Engineer: Which surface of the target does this nanobody cover?

Analyst: The target is a DUF7668 domain-containing protein. The nanobody lies across strands bearing hydrophobic and aromatic side chains, along with a glutamate-rich loop and a pair of aspartates. All the structures and binding outcomes here are computed, not measured.

Engineer: Here is the target sequence: MNKIEVEKNEEEELPIPDLWRPTFKAIVNAFVQKNYELSSGINNVNPVLENTAEQIKEYIEDYGEVLIELPDETWNTSVYICYGNYWNVLIDLYTEGEGLSDLVLKAEVRENNTEYLFDIRMVYVP

And the starting nanobody: EVQLQASGGGFVQPGGSLRLSCAASGYISKYYVIGWFRQAPGKEREFVSAISSPLRNRTYYADSVKGRFTISRDNSKNTVYLQMNSLRAEDTATYYCAPKDGDPGVYDPETYAYWGQGTQVTVSS

Computed backbone of the complex, before any changes:
Amino acid sequence: MNKIEVEKNEEEELPIPDLWRPTFKAIVNAFVQKNYELSSGINNVNPVLENTAEQIKEYIEDYGEVLIELPDETWNTSVYICYGNYWNVLIDLYTEGEGLSDLVLKAEVRENNTEYLFDIRMVYVP
Amino acid sequence: EVQLQASGGGFVQPGGSLRLSCAASGYISKYYVIGWFRQAPGKEREFVSAISSPLRNRTYYADSVKGRFTISRDNSKNTVYLQMNSLRAEDTATYYCAPKDGDPGVYDPETYAYWGQGTQVTVSS
Repeated sequence: MNKIEVEKNEEEELPIPDLWRPTFKAIVNAFVQKNYELSSGINNVNPVLENTAEQIKEYIEDYGEVLIELPDETWNTSVYICYGNYWNVLIDLYTEGEGLSDLVLKAEVRENNTEYLFDIRMVYVP
Repeated sequence: EVQLQASGGGFVQPGGSLRLSCAASGYISKYYVIGWFRQAPGKEREFVSAISSPLRNRTYYADSVKGRFTISRDNSKNTVYLQMNSLRAEDTATYYCAPKDGDPGVYDPETYAYWGQGTQVTVSS
């Protein structure tokens, strides 16, 4: 646990580190409950700004399928890459009718002392 | 900065096949989306197909080409291929490939950059 360092490879996308997976599951569970601002708080996740939450709501609700909790299958295609001072993260989202959807969660992760801080940037369809 | 070179175009009869190649000269970010677009004279560029980075393993197709075209990537050669089968007269166009910065808008030509020279595909009896 206390020796977990995330690789800082600026040249390759990598699978999401195991230590980040519970946080992304919690974020998506909040979105499933339509809590796009993460108002109840999630440990080490910064608040979602009102404009960002509205953008996320629009993409998820206009998609036409029902968002579900992240299944383990997402870890086969969700990726991160180091941008020097932070990691850019893409999480594939799933819907009840489709399974793997076209929706993607974009987030950024930064080191803060011995922890990682998560910033939610957008949800989009490629 | 990356430059992509499209090749493999030619003349083919309806029902025929062609395989286009999109080769990079220089560095390609591994999470760039590589897209194929086509443009007939007097028309705007239209989306044909796109492929994500290897780990993302996503492919995208315009409705007009689904089931006939297949996009693939050979990472050892830094090359993307577009296999075009069951070609029709309306597939006649100059085909272009281009990278994208990984932001939203895979279907929108305005989100792609570094357009290289295209390769002409002509489908006629």

Numbering runs sequentially along each chain, with no antibody scheme. The first round is Y31N/R58L. Binder Tyr31, in CDR1, has no steady target contact. Arg58, in CDR2, forms salt bridges with target Asp92 and Asp102, rests against Leu100 and hydrogen-bonds to the Ser101 backbone. Is the pair a help, a hindrance, or neither?

Analyst: A large hindrance to predicted binding, and the variant can't be placed reliably on the target. Leucine can't pair with either aspartate, which makes R58L the suspect, though this round doesn't separate the two changes.

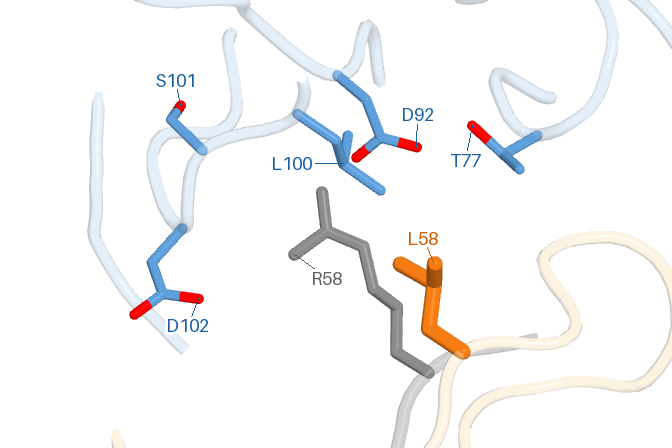
R58L near target Asp92, Leu100, Ser101 and Asp102, with the old side chain gray, the new one orange and target residues blue. Dashes in these pictures mark polar contacts in a single prediction; the text follows the consensus of the predictions, so the two can differ.

Engineer: R58M alone replaces that same aspartate-bridging arginine. What's its effect on binding?

Analyst: Strongly negative in the prediction, with no trustworthy bound arrangement. Methionine is long and flexible but uncharged, so reach and hydrophobic contact apparently can't substitute for the salt bridges.

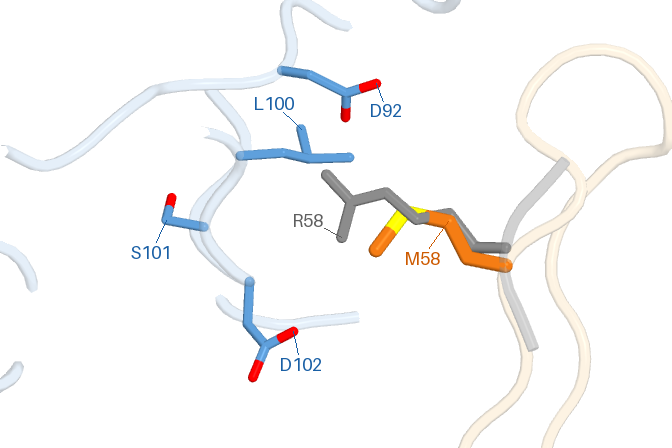
R58M beside target Asp92, Leu100, Ser101 and Asp102.

Engineer: Y31F removes the hydroxyl from binder Tyr31, which has no regular partner on the target. Would it raise or lower binding?

Analyst: Neither; binding is expected to stay about the same. Phe31 finds no steady contact either, so the hydroxyl probably contributes little. The starting design remains the current lead.

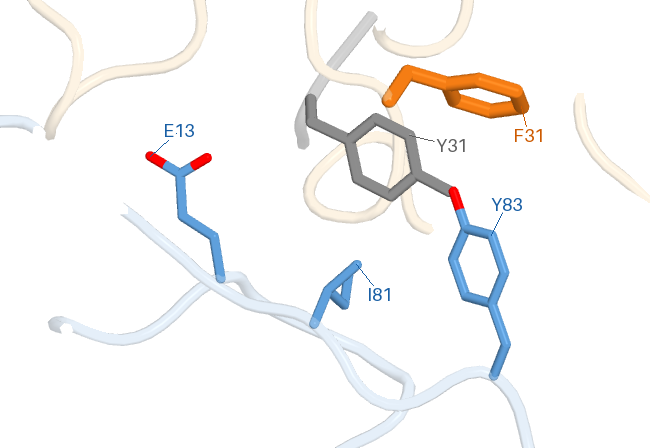
Y31F with target Glu13, Ile81 and Tyr83.

Engineer: Binder Arg56, in CDR2, hydrogen-bonds to the backbone of target Thr77, lies against Val79 and Leu90, and forms a salt bridge with Asp92. Does R56H strengthen binding?

Analyst: No, modelled binding gets much weaker, and the nanobody's placement becomes uncertain. Histidine is shorter and mostly neutral, so it probably can't span the hydrophobic residues and still pair with Asp92.

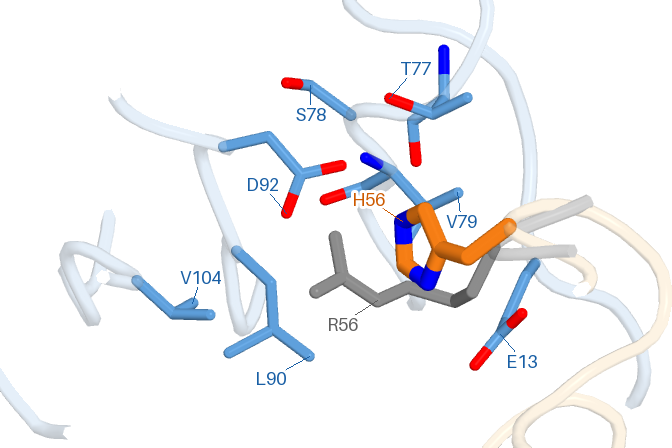
R56H overlaid near target Thr77, Val79, Leu90 and Asp92.

Engineer: In CDR3, binder Pro104 sits against target Met122 and Tyr124. Does the P104G variant bind more tightly than the current lead?

Analyst: No, it's predicted to bind more weakly, and no dependable complex emerges. Glycine removes the proline ring and frees the backbone, so lost hydrophobic contact and a looser loop are both plausible causes.

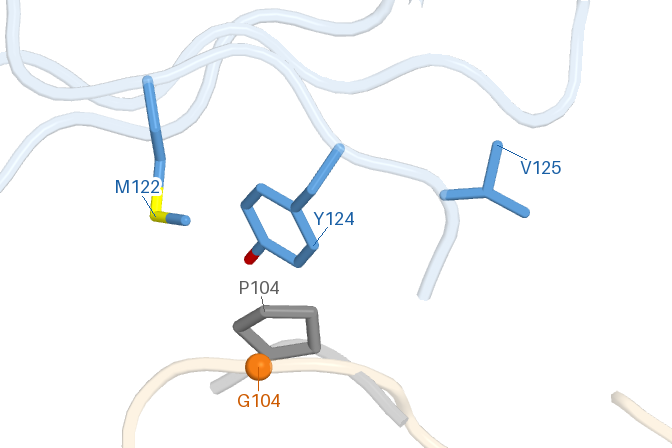
P104G beside target Met122, Tyr124 and Val125.

Engineer: Binder Ser53, in CDR2, touches target Glu13 and hydrogen-bonds to it. Is S53G beneficial, detrimental or neutral?

Analyst: Neutral, as computed, and it isn't kept. Gly53 only grazes Glu13, but the backbone of binder Arg56 gains a hydrogen bond to that glutamate, which may offset the loss.

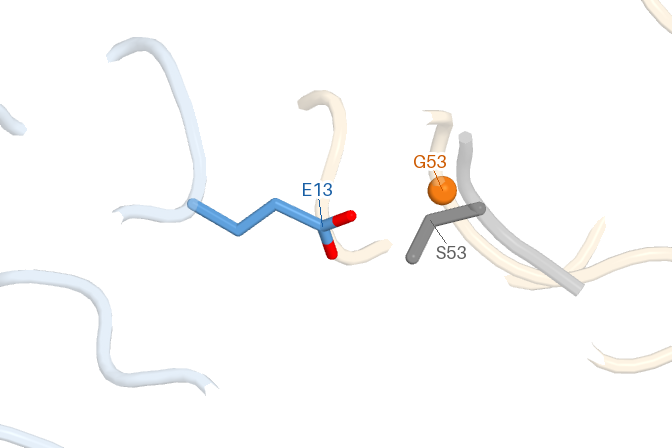
S53G next to target Glu13.

Engineer: R58N puts an amide where the binder's arginine pairs with target Asp92 and Asp102. What's your verdict: help, hindrance or neither?

Analyst: A severe hindrance, by the prediction, leaving no clear binding position. Asparagine can donate hydrogen bonds, but it's short and neutral. Polarity alone seems to serve these aspartates no better than leucine or methionine does.

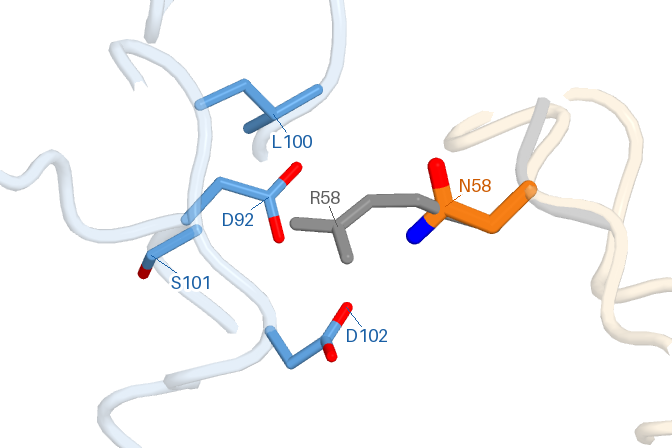
R58N overlaid near target Asp92, Leu100, Ser101 and Asp102.

Engineer: R56K keeps the positive charge where binder Arg56 meets target Thr77, Val79, Leu90 and Asp92. What's the effect?

Analyst: Sharply negative for modelled binding, with a structure too uncertain to read contacts from. Charge alone appears insufficient. Arginine's flat guanidinium group donates hydrogen bonds in several directions, and lysine may be unable to engage both the Thr77 backbone and Asp92.

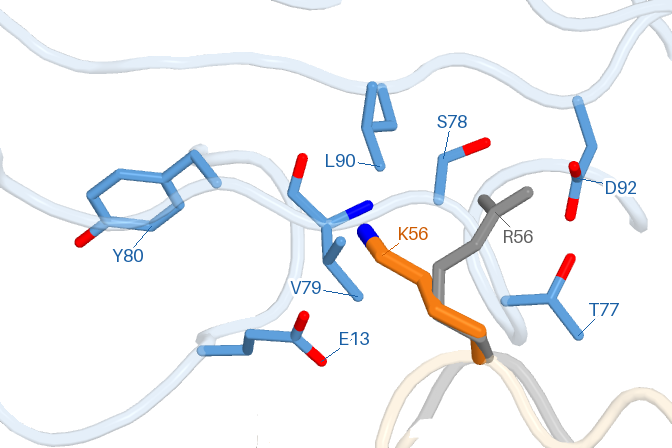
R56K overlaid among target Thr77, Val79, Leu90 and Asp92.

Engineer: S53K puts a positive charge where the binder's serine hydrogen-bonds to target Glu13. Would you expect that to raise or lower binding?

Analyst: Lower it, the prediction says, and the variant has no well-defined placement. Since glycine is tolerated here, lysine may simply be too bulky, despite the opposite charge nearby.

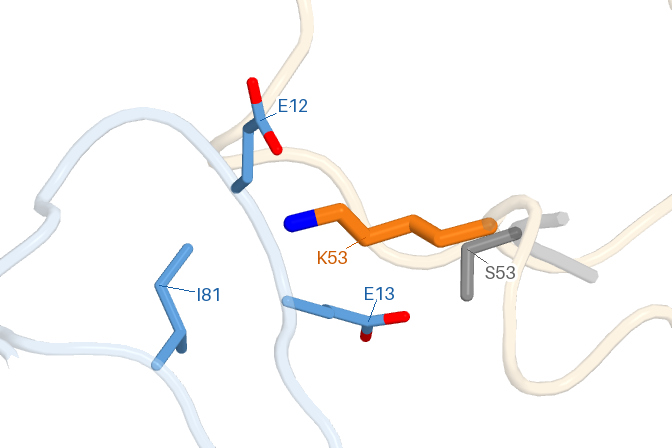
S53K with target Glu12, Glu13 and Ile81.

Engineer: Y31H/P104G changes both binder Tyr31, which lacks a steady contact, and Pro104, which leans on target Met122 and Tyr124. Does the combination strengthen binding?

Analyst: No, predicted binding weakens, so the starting design is still the current lead. His31 hydrogen-bonds to the backbone of target Glu11 and touches Glu12. Gly104 only brushes Tyr124, and binder Leu55 loses contact with target Glu13. P104G is unfavorable alone, so it likely accounts for the decline.

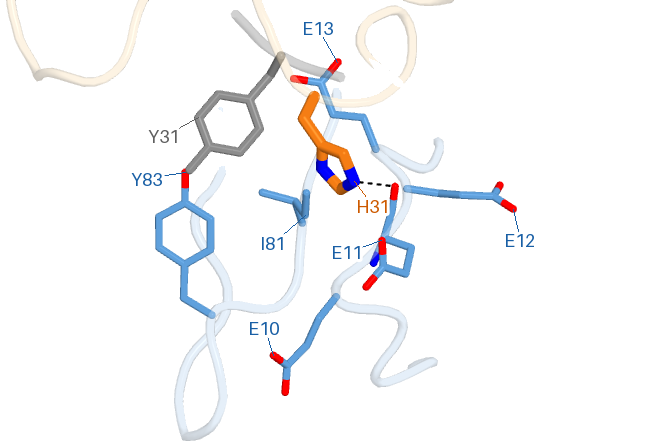
Y31H near target Glu10, Glu11, Glu12 and Glu13.

Engineer: Y27N/Y31R changes two CDR1 tyrosines. Binder Tyr27 just skims target Glu11, and Tyr31 has no lasting partner. Does this variant bind more tightly?

Analyst: Yes, it's predicted to, and it becomes the current lead. Arg31 hydrogen-bonds to the backbone of target Glu10 and lies against Ile81. Asn27 has no steady contact, and binder Leu55 loses its contact with target Glu13. A long, positive side chain plausibly suits this acidic loop, but neither change appears alone, so the credit belongs to the pair.

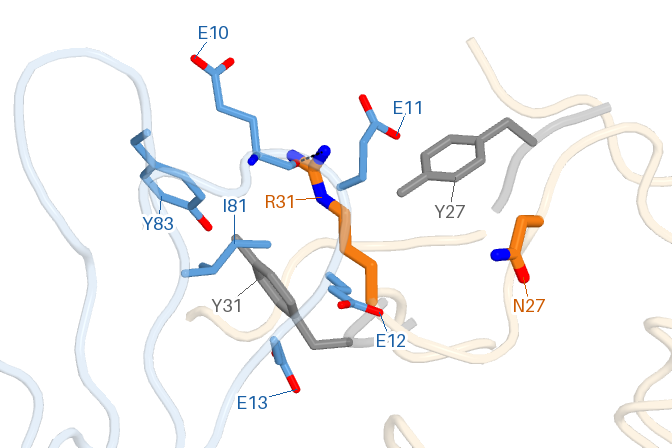
Y27N/Y31R overlaid near target Glu10, Glu11, Glu12 and Ile81.

Engineer: On that background, R56S shortens the binder arginine that reaches target Thr77, Val79, Leu90 and Asp92. Which label fits: beneficial, detrimental or neutral?

Analyst: Highly detrimental in the prediction, with no credible bound position. Serine presumably gives up both the hydrophobic contact and the salt bridge. Together with histidine and lysine, it suggests that this site needs arginine's combination of length, charge and hydrogen bonding.

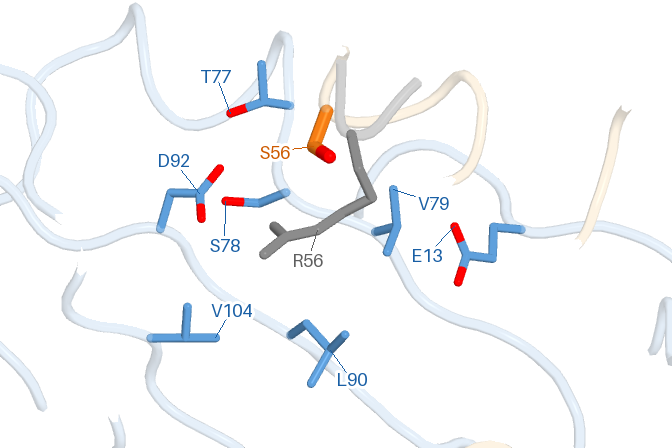
R56S overlaid beside target Thr77, Val79, Leu90 and Asp92.

Engineer: Binder Asp101, in CDR3, makes only glancing contact with target Tyr83. Does D101Y help, hinder, or do neither?

Analyst: It greatly hinders computed binding, and the complex becomes uncertain. So faint a contact doesn't explain so large a loss. The ring may crowd the interface, or the aspartate may help shape CDR3.

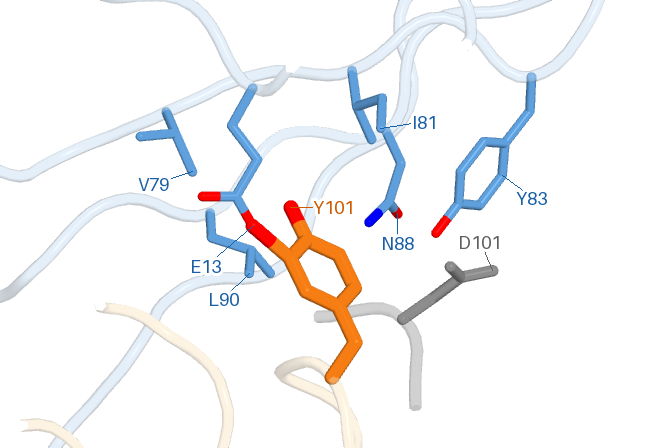
D101Y with target Ile81, Tyr83, Asn88 and Leu90.

Engineer: Binder Leu55, in CDR2, rests on target Leu14, Pro15 and Val79. What's the effect of L55N?

Analyst: Positive, as modelled, and the change joins Y27N/Y31R in the current lead. Asn55 keeps the Pro15 contact and hydrogen-bonds to target Glu12 and the Glu13 backbone, while binder Ser53 gains contact with Glu13. At the edge of this polar loop, those bonds seem to outweigh the lost hydrophobic contacts.

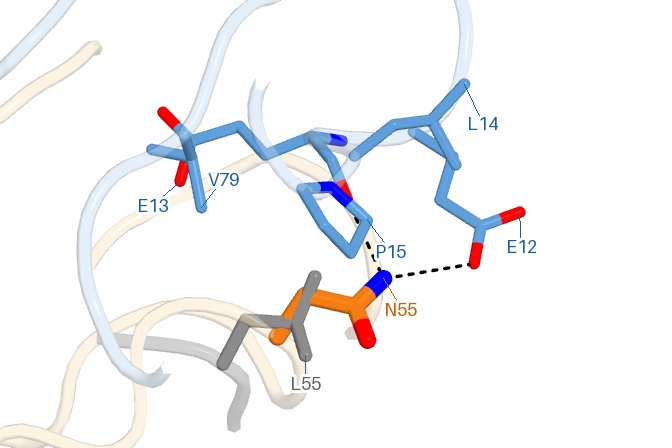
L55N beside target Glu12, Glu13, Leu14, Pro15 and Val79.

Engineer: This round is R58L by itself, where binder Arg58 still engages target Asp92, Asp102, Leu100 and Ser101. Relative to the current lead, should binding rise or fall?

Analyst: It's expected to fall steeply, with no reliable placement. This isolates the leucine change and suggests that gains elsewhere can't make up for losing those salt bridges.

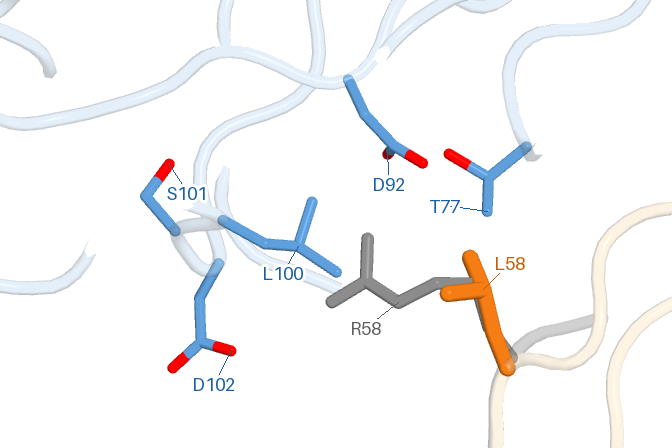
R58L overlaid near target Asp92, Leu100, Ser101 and Asp102.

Engineer: In the current lead, binder Pro104 contacts just Tyr124 on the target. Does P104F strengthen binding?

Analyst: Yes, it strengthens predicted binding and is carried forward. Phe104 presses against both Met122 and Tyr124, and binder Asp103 gains a hydrogen bond to Tyr124. Aromatic rings pair well with methionine and tyrosine. With glycine worse than proline and phenylalanine better, covering this hydrophobic patch likely matters more than proline's rigidity.

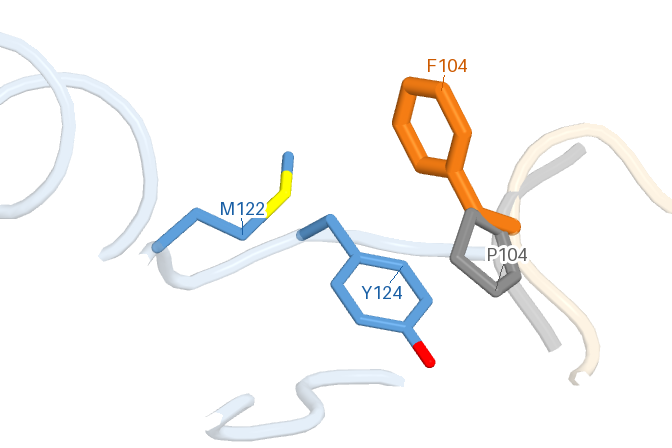
P104F with target Met122 and Tyr124.

Engineer: Binder Asp101 now hydrogen-bonds to target Tyr83. Does the D101W variant bind more tightly than the current lead?

Analyst: No, modelled binding is far weaker. The nanobody sits differently, with Trp101 touching target Asn43 and Asn44, hydrogen-bonding to Asn44 and, through its own backbone, to Asn46. Those contacts lie outside the original site. As with tyrosine, a bulky ring in place of this aspartate seems incompatible with the earlier fit.

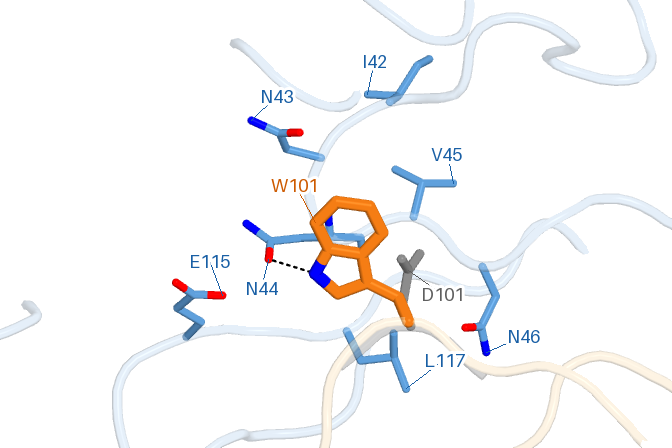
D101W overlaid near target Asn43, Asn44 and Asn46.

Engineer: Binder Tyr107, in CDR3, lies against target Pro126. Would you call Y107L beneficial, detrimental or neutral?

Analyst: Neutral for predicted binding, so the tyrosine stays. Leu107 has no steady target contact, which suggests that this one is dispensable, perhaps because binder Tyr60 and Val106 also touch Pro126.

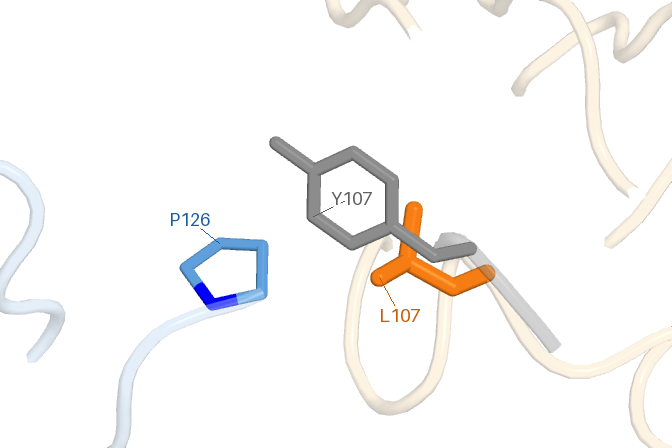
Y107L next to target Pro126.

Engineer: Which design comes out best overall?

Analyst: The one carrying Y27N/Y31R/L55N/P104F. It's predicted to bind far better than the starting design, and its interface is modelled with confidence.

Its sequence is: EVQLQASGGGFVQPGGSLRLSCAASGNISKRYVIGWFRQAPGKEREFVSAISSPNRNRTYYADSVKGRFTISRDNSKNTVYLQMNSLRAEDTATYYCAPKDGDFGVYDPETYAYWGQGTQVTVSS

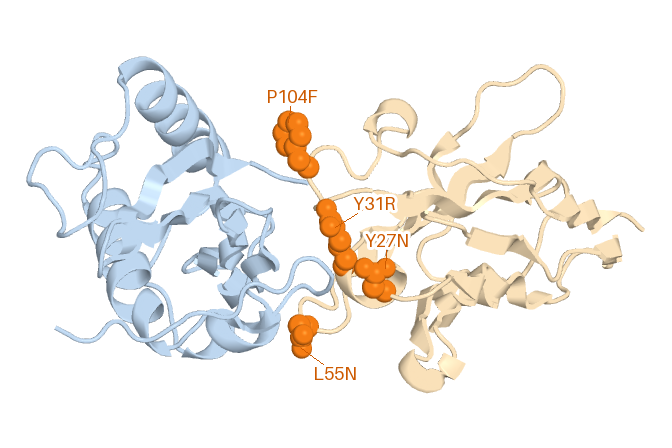
The whole final complex, with the target pale blue, the binder pale orange and the Y27N/Y31R/L55N/P104F side chains as orange spheres.

Engineer: So what does this target want from a binder?

Analyst: Above all, the predictions favor arginine at binder positions 56 and 58. Arg56 crosses target Val79 and Leu90 while engaging Thr77 and Asp92, and Arg58 pairs with Asp92 and Asp102. Every replacement tried is expected to weaken binding greatly, even lysine at 56.

Along the target's glutamate-rich loop, they favor hydrogen-bond donors that reach the backbone: Asn55 at target Glu13, and Arg31, introduced together with Asn27, at Glu10. Binder position 53 does best small, as serine or glycine. In CDR3, they favor phenylalanine at 104 over target Met122 and Tyr124, and aspartate at 101 beside Tyr83, while position 107 tolerates leucine.

The predictions argue against replacing either CDR2 arginine, and against lysine at 53, glycine at 104 or a large aromatic at 101.